Substitutions in a minibinder against an HPt domain-containing protein

The site on this target posed a mixed chemical problem. Its helices presented leucine, isoleucine and methionine side chains among glutamates, lysines and arginines, so a binder had to cover a nonpolar patch while accommodating charges of both signs around it. The target was an HPt domain-containing protein from unclassified Candidatus Rokubacteria, and the sequence used may be only one domain of it.

Target sequence: MAGEIPPVDLSAALKSVGGNEELLGELVKIFLEELPRRLDAVRHAVSRGDTEESRRIAHSLKGALTMLGAAEGRALARQVEGLADARQLKAATQLIESFALELERVAAFYRSAQKGNNATP

Starting binder, 91 residues: MTREEILEEALRRAEEIVEESGEVEMTPEVRDEVREAIYEVYDEYIEGRSFLPSRVVRVVQENPGPLLSSPRGIALLAMAAADVFELEPDQ

All structures and changes in binding described here were predicted computationally, and none was confirmed by measurement. In the starting model, the binder's third and fourth helices lay against the site, with its C-terminal tail running along the adjoining surface. A script chose the substitutions, all of them in the binder. Each mutant was built on and compared with the incumbent, the best design up to that point.

Mutant 1. Our calculations indicated that V57L+R72N strongly disfavored complex formation with the target. Binder Val57 had packed on target Val17, while binder Arg72 had lain against target Glu26 and formed salt bridges with it and Glu33. Asparagine is too short and lacks the charge to replace those bridges, and leucine needs more room than valine. The mutant could not be placed reliably on the target, so neither explanation could be checked.

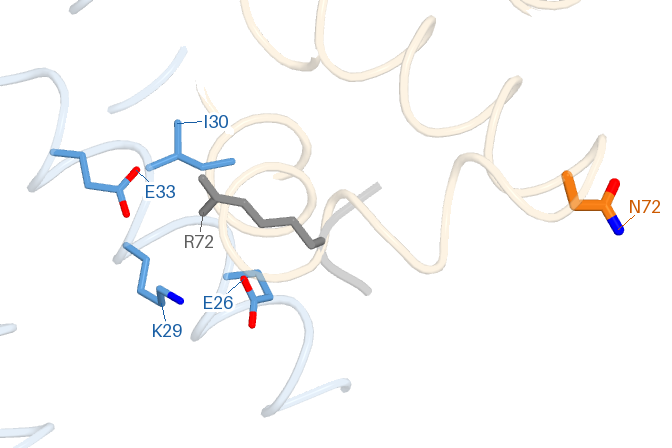
R72N near target Glu26, Lys29, Ile30 and Glu33, with the mutant overlaid on the incumbent's pose, the old side chain gray, the new one orange and target residues blue. Here and below, any dashes link polar atoms that lie close in one sampled model; the text goes by what most predictions agree on, which may be fewer bonds.

Mutant 2. Given P53L+R72Y, the mutant was expected to fall far short of the incumbent in binding the target. Binder Pro53, in the third helix, had rested on target Ser16, Thr66 and Met67, where its compact ring may have fitted better than a branched chain. Tyrosine at binder position 72 offered length but no positive charge for the target's glutamates. No dependable complex emerged.

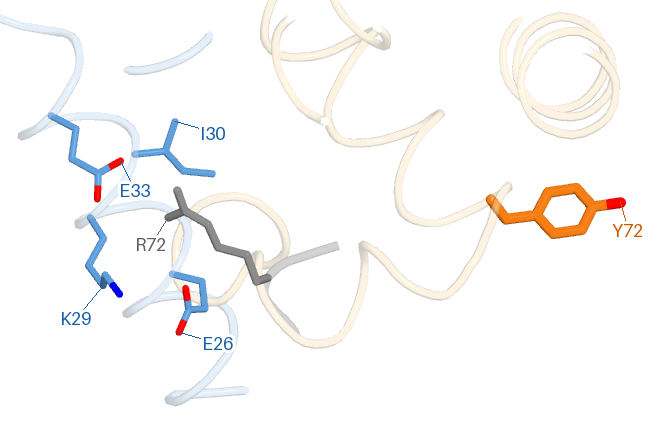
R72Y superimposed on the incumbent's pose, beside target Glu26, Lys29, Ile30 and Glu33.

Mutant 3. The sequence containing L76Y+L87Q was predicted to bind the target much more loosely. Binder Leu76, in the fourth helix, had touched target Ile30. In the tail, binder Leu87 had packed on target Thr66 and made a backbone hydrogen bond with target Arg74. Both replacements were more polar, and tyrosine was bulkier too, which could have spoiled the packing, although the mutant's position was too uncertain to show this.

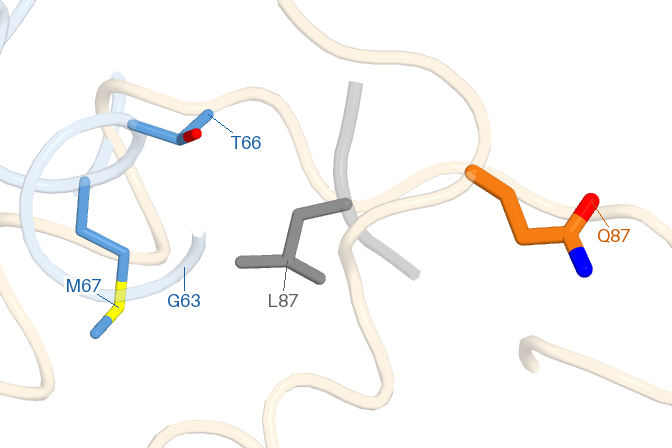
L87Q overlaid on the incumbent's pose, with target Gly63, Thr66 and Met67.

Mutant 4. The computed effect of S54W+P71K was to weaken binding greatly. Binder Ser54 had sat against target Ser16, and binder Pro71, in the fourth helix, against target Glu22. Lysine might seem a natural partner for that glutamate, but any benefit went unseen because no binding mode was resolved. Tryptophan may simply have been too large for the space a serine had occupied.

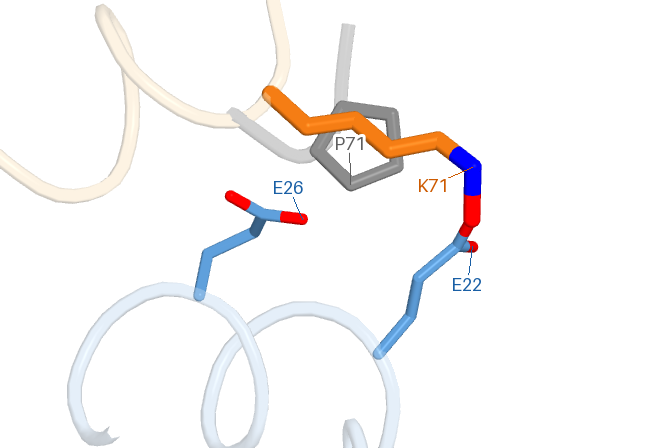
P71K with target Glu22 and Glu26.

Mutant 5. On this prediction, L87Q+D90Y would make binding much weaker. Both positions lay in the binder's tail, where Leu87 had covered target Thr66 and Asp90 had packed on target Lys15. The mutant gave up a nonpolar side chain at the threonine and a negative charge near the lysine, and it had no well-defined pose. L87Q had now appeared in two poor mutants, which cast suspicion on it without isolating it.

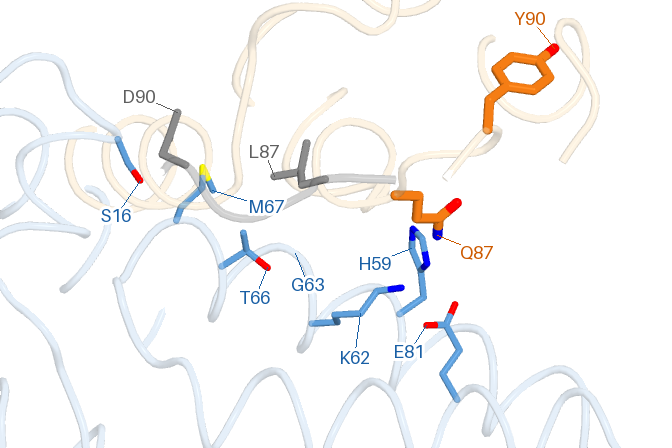
L87Q+D90Y placed on the incumbent's pose, among target Ser16, His59, Lys62, Thr66 and Met67.

Mutant 6. Our calculations indicated that A82L+E86P heavily disfavored the complex. Binder Ala82, in the fourth helix, had packed on target Gly63 and Met67. A glycine lets a neighboring helix approach closely, so leucine probably had little room. Binder Glu86 had formed a salt bridge with target Lys62, though it also lay near target Glu81; proline removed the charge and would have restricted the tail's backbone. The resulting complex was too uncertain to interpret.

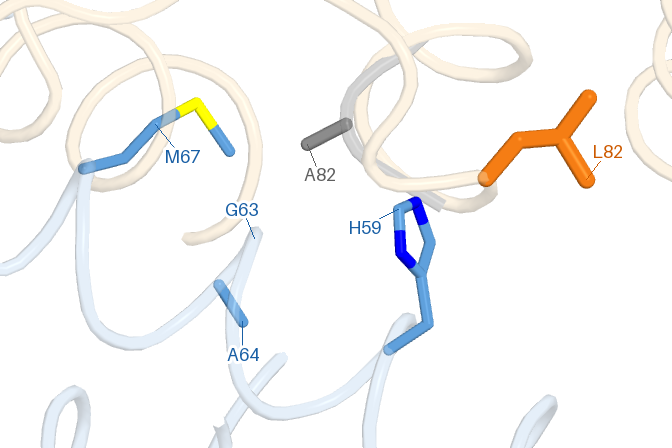
A82L superimposed on the incumbent's pose, facing target His59, Gly63, Ala64 and Met67.

Mutant 7. Given V84E+P89V, the mutant was expected to bind far less well than the incumbent. Binder Val84, at the end of the fourth helix, had only grazed target His59, whereas binder Pro89 had packed on target Thr66 and Arg74. Losing the proline may have loosened the tail, and glutamate added charge to an already acidic stretch of the binder. The model did not settle on a placement.

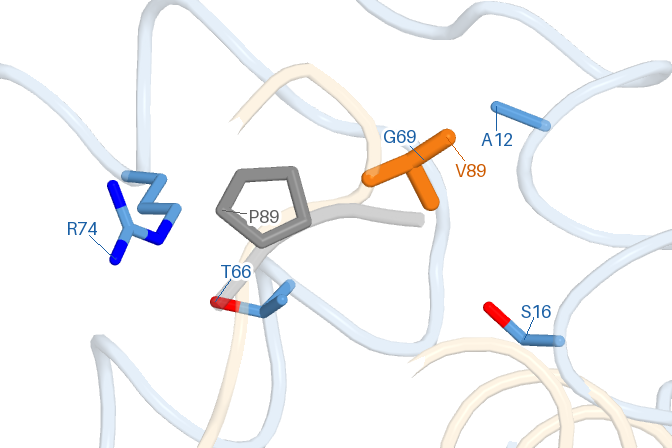
P89V overlaid on the incumbent's pose, near target Ser16, Thr66, Gly69 and Arg74.

Mutant 8. The sequence containing P53S+F85M bound much more loosely in the prediction. Serine offered less nonpolar surface than binder Pro53 to target Thr66 and Met67. With both a larger and a smaller replacement faring badly, the proline's shape or rigidity may have mattered. Binder Phe85 had hydrogen-bonded to target His59 through the backbone, which methionine could in principle also do. Without a trustworthy pose, the two effects could not be separated.

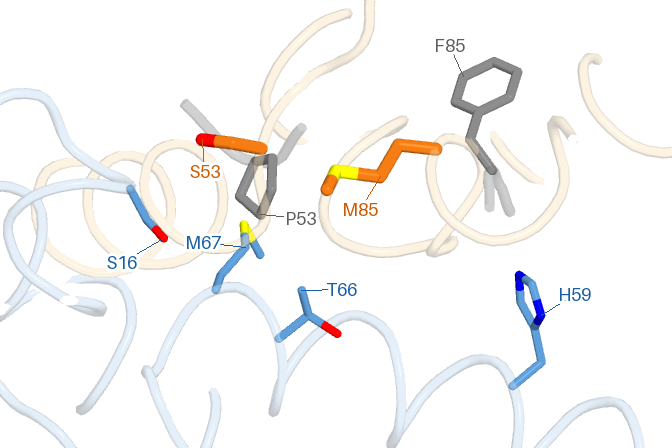
P53S+F85M laid over the incumbent's pose, with target Ser16, His59, Thr66 and Met67.

Mutant 9. The modelled effect of R13V+E88Y was a severe weakening of binding. Binder Arg13, in the first helix, had been close to the like charges of target Arg38 and Arg56, and binder Glu88 had only brushed target Thr66 and Arg74. Removing a repulsion might have been expected to help, yet no credible complex was obtained. The old contacts did not explain this result.

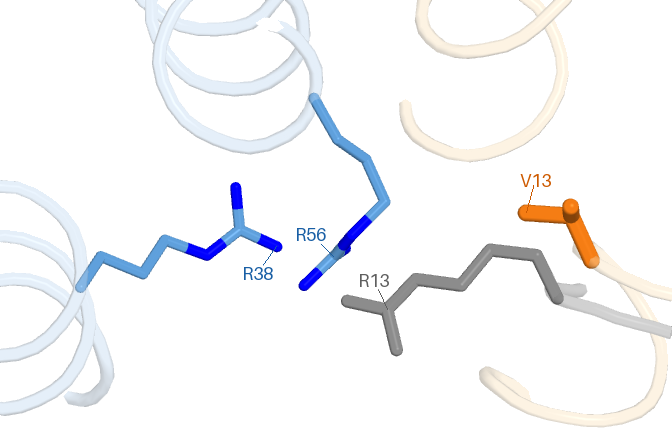
R13V with target Arg38 and Arg56.

Mutant 10. On this prediction, L87M+P89H would make binding far weaker. Binder Leu87 and Pro89 had both packed on target Thr66, and the proline also on target Arg74. Methionine kept the nonpolar character but was more flexible, while histidine gave up proline's backbone constraint. The mutant's placement was unreliable, consistent with a tail that depended on shape as well as hydrophobicity.

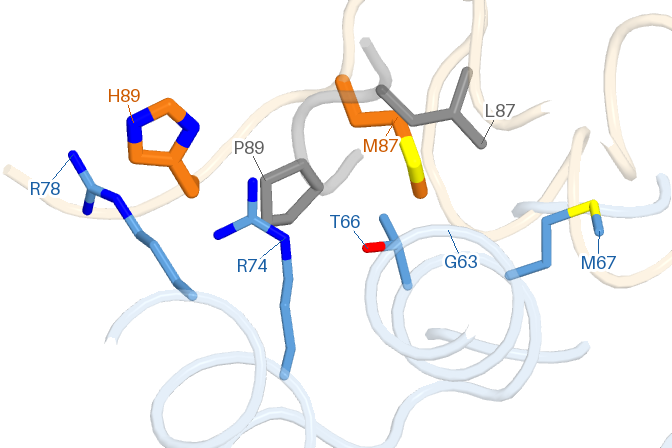
L87M+P89H superimposed on the incumbent's pose, beside target Thr66, Met67, Arg74 and Arg78.

Mutant 11. Our calculations indicated that I46V+P64A favored complex formation with the target. Neither binder position, 46 in the second helix or 64 in a loop, touched the target consistently before or after. Elsewhere, binder Val57 lost its packing on target Val17, and binder Leu76 its packing on target Ile30. The contacts thus did not account for the gain, which may have come from a change within the binder's fold. Both substitutions were kept, and this mutant became the incumbent.

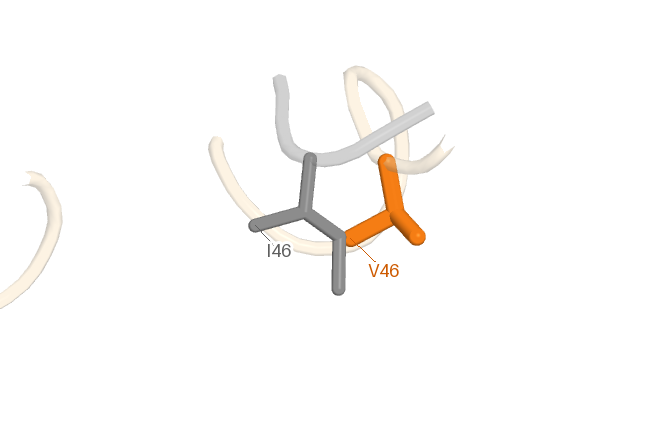
I46V, with no target residue near enough to be drawn.

Mutant 12. Given L52F+P71A, the mutant was expected to surpass the incumbent in binding the target. Binder loop position 52 made no lasting target contact with either side chain, and binder Ala71 packed on target Glu22 as the proline had. Binder Arg13 gained a salt bridge with target Glu34 but came near target Arg38. Binder Glu16 also approached target Glu34, and binder Gln61 left target Leu23. A small repositioning may have helped, although the changes were mixed and neither substitution could be credited alone. Both were carried into the new incumbent.

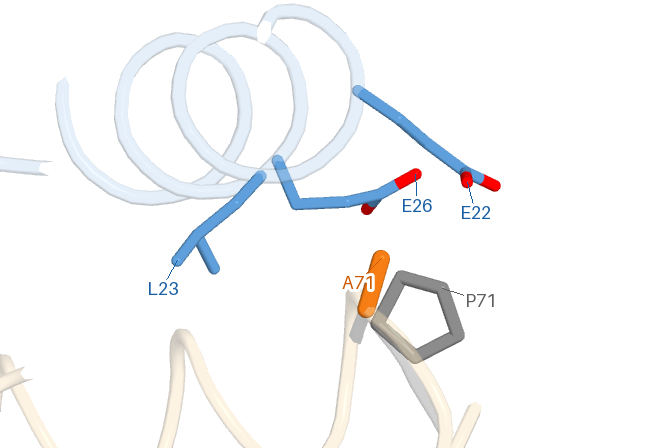
P71A next to target Glu22, Leu23 and Glu26.

Mutant 13. The sequence containing E8A+E86D was predicted to bind more loosely. Binder position 8, in the first helix, stayed clear of the target. Binder Asp86 retained the salt bridge with target Lys62, added packing on target His59 and escaped the like charge of target Glu81. Binder Leu76 returned to target Ile30, and binder Glu16 moved away from target Glu34. These changes looked helpful, so the decline may instead have reflected binder Glu20 losing its packing on target Glu33 and Glu34. The incumbent was retained.

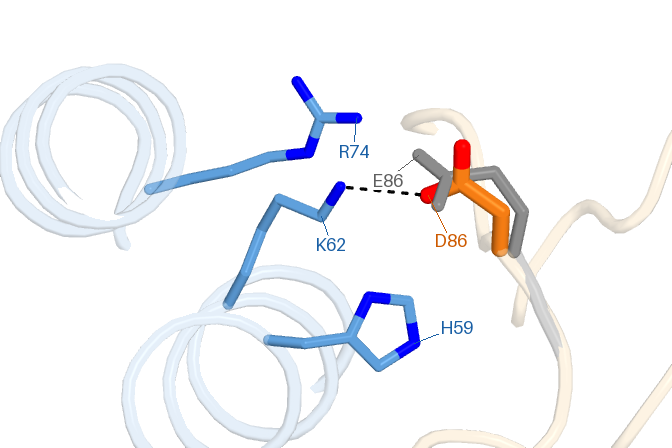
E86D with target His59, Lys62 and Arg74.

Mutant 14. The calculated effect of R3K+Y42V was to weaken binding. These positions, in the binder's first and second helices, had no persistent target contacts in either design. However, binder Arg13 lost its bridge to target Glu34 and approached target Arg56, and binder Ile17 left target Ile30. Renewed packing of binder Leu76 on that isoleucine, and relief of the repulsion between binder Glu16 and target Glu34, apparently did not compensate. Shrinking the tyrosine may have shifted the binder's helices.

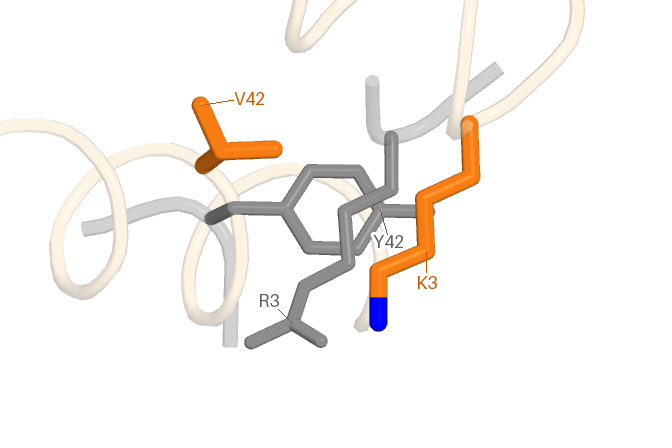
R3K+Y42V, with the incumbent overlaid on the mutant's pose and no target residue close enough to show.

Mutant 15. On this prediction, S54P+Q91V would make binding much weaker. Binder Ser54 had packed on target Ser16, and the binder's terminal Gln91 had made a backbone hydrogen bond with target Lys15. A second proline directly after binder Pro53 could have distorted the third helix. No firm pose was found, but this result and the earlier tryptophan mutant both fitted a need for a small, unconstrained residue at position 54.

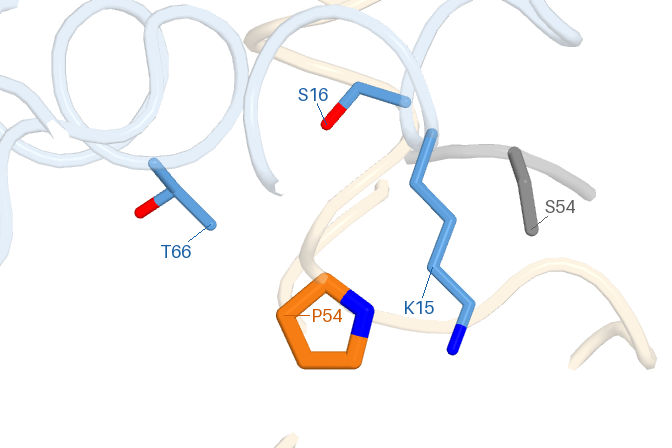
S54P placed on the incumbent's pose, near target Lys15, Ser16 and Thr66.

Mutant 16. Our calculations indicated that A78Y+M79I strongly disfavored complex formation. In the fourth helix, binder Ala78 had made only glancing contact with target Leu27 and Met67. Tyrosine packed on both and on target Val17, and hydrogen-bonded to the backbone of target Ser16. Binder Ile79 kept methionine's contacts with target Leu27, Ile30 and Met67 but did not reach target Ala64. Meanwhile, binder Arg13 traded its bridge with target Glu34 for a position against target Arg56, and binder Glu23 neared target Glu33. The extra bulk and branching may have displaced the binder, outweighing the tyrosine's new contacts.

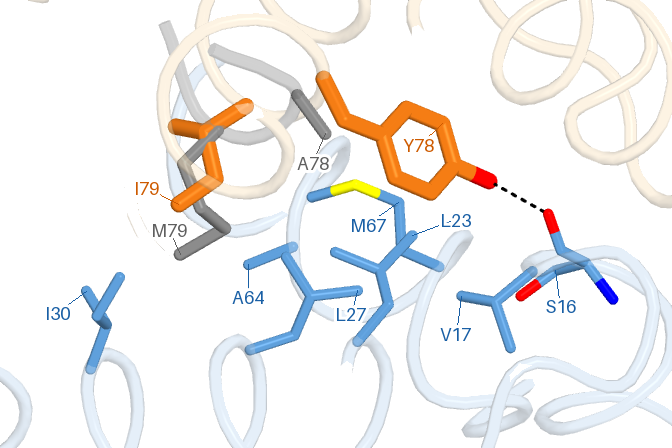
A78Y+M79I among target Ser16, Val17, Leu27, Ile30, Ala64 and Met67.

Mutant 17. Given R13M+R72L, the mutant was expected to fall far below the incumbent in binding. Binder Arg13 had bridged to target Glu34, while binder Arg72 had bridged to target Glu26 and Glu33 and packed on target Ile30. Methionine and leucine could mimic arginine's nonpolar stem but not its charge. As with the other replacements of Arg72, no convincing complex formed, suggesting that these glutamates needed a positive partner.

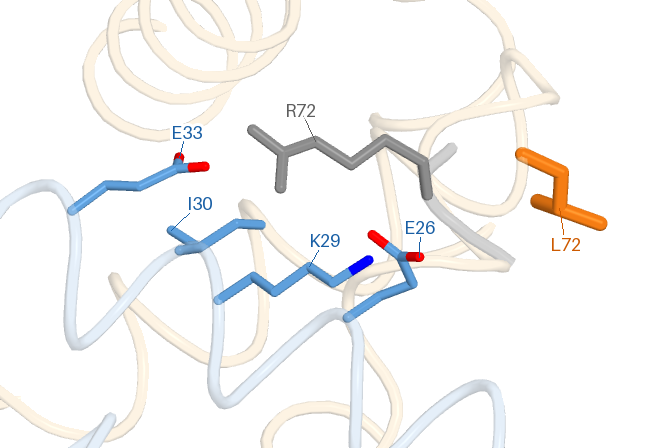
R72L superimposed on the incumbent's pose, with target Glu26, Lys29, Ile30 and Glu33.

Mutant 18. The sequence containing I17R+R49G was predicted to bind the target more tightly. In the first helix, binder Ile17 had packed on target Ile30. Arginine instead formed a salt bridge with target Glu34, taking over from binder Arg13, though it lay near target Arg38. Binder loop position 49 remained out of regular contact. Binder Leu76 again covered target Ile30, and binder Val84 gained a backbone hydrogen bond with target His59. Binder Glu16 drew away from target Glu34, and binder Glu20 left target Glu33. Better charge pairing was a plausible cause, but the glycine may also have contributed. Both substitutions were kept.

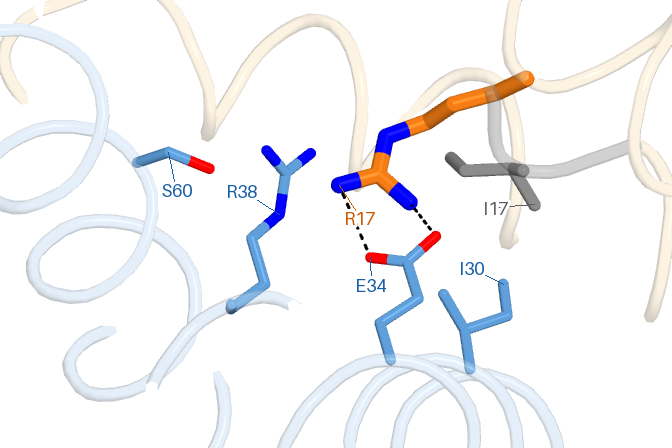
I17R with target Ile30, Glu34, Arg38 and Ser60.

Mutant 18 was the best design overall. It carried I17R+I46V+R49G+L52F+P64A+P71A, had a confidently modelled interface and was predicted to bind far better than the starting design.

Final binder: MTREEILEEALRRAEERVEESGEVEMTPEVRDEVREAIYEVYDEYVEGGSFFPSRVVRVVQENAGPLLSSARGIALLAMAAADVFELEPDQ

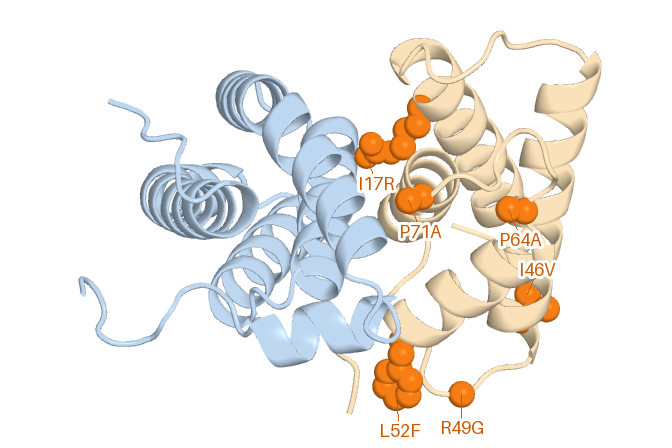
The final complex, with the target pale blue, the binder pale orange and side chains that differ from the start shown as orange spheres.

The predictions favored a binder whose fourth helix covered the target's nonpolar patch without crowding it. Binder Ile74, Ala75, Leu76 and an unbranched Met79 lay over target Leu23, Leu27, Ile30 and Ala64, with a small Ala82 against target Gly63 and Met67. The third helix added compact residues, Pro53, Ser54 and Val57, around target Ser16 and Val17.

Around that patch, the models favored complementary charges: binder Arg72 for target Glu26 and Glu33, binder Arg17 for target Glu34, and binder Glu86 for target Lys62 and Arg74. Binder Asp83 hydrogen-bonded to target Ser60. Backbone bonds from binder Val84 and Phe85 held target His59, while binder Leu87 and Pro89 packed on target Thr66.

The changes to avoid, on these predictions, were neutralizing binder Arg72, adding bulk at binder positions 54, 78 or 82, and replacing binder Pro53, Leu87 or Pro89. Because substitutions always came in pairs, these preferences remained inferences. The favored mutants kept the central packing residues and changed only the rim of the interface or positions outside it.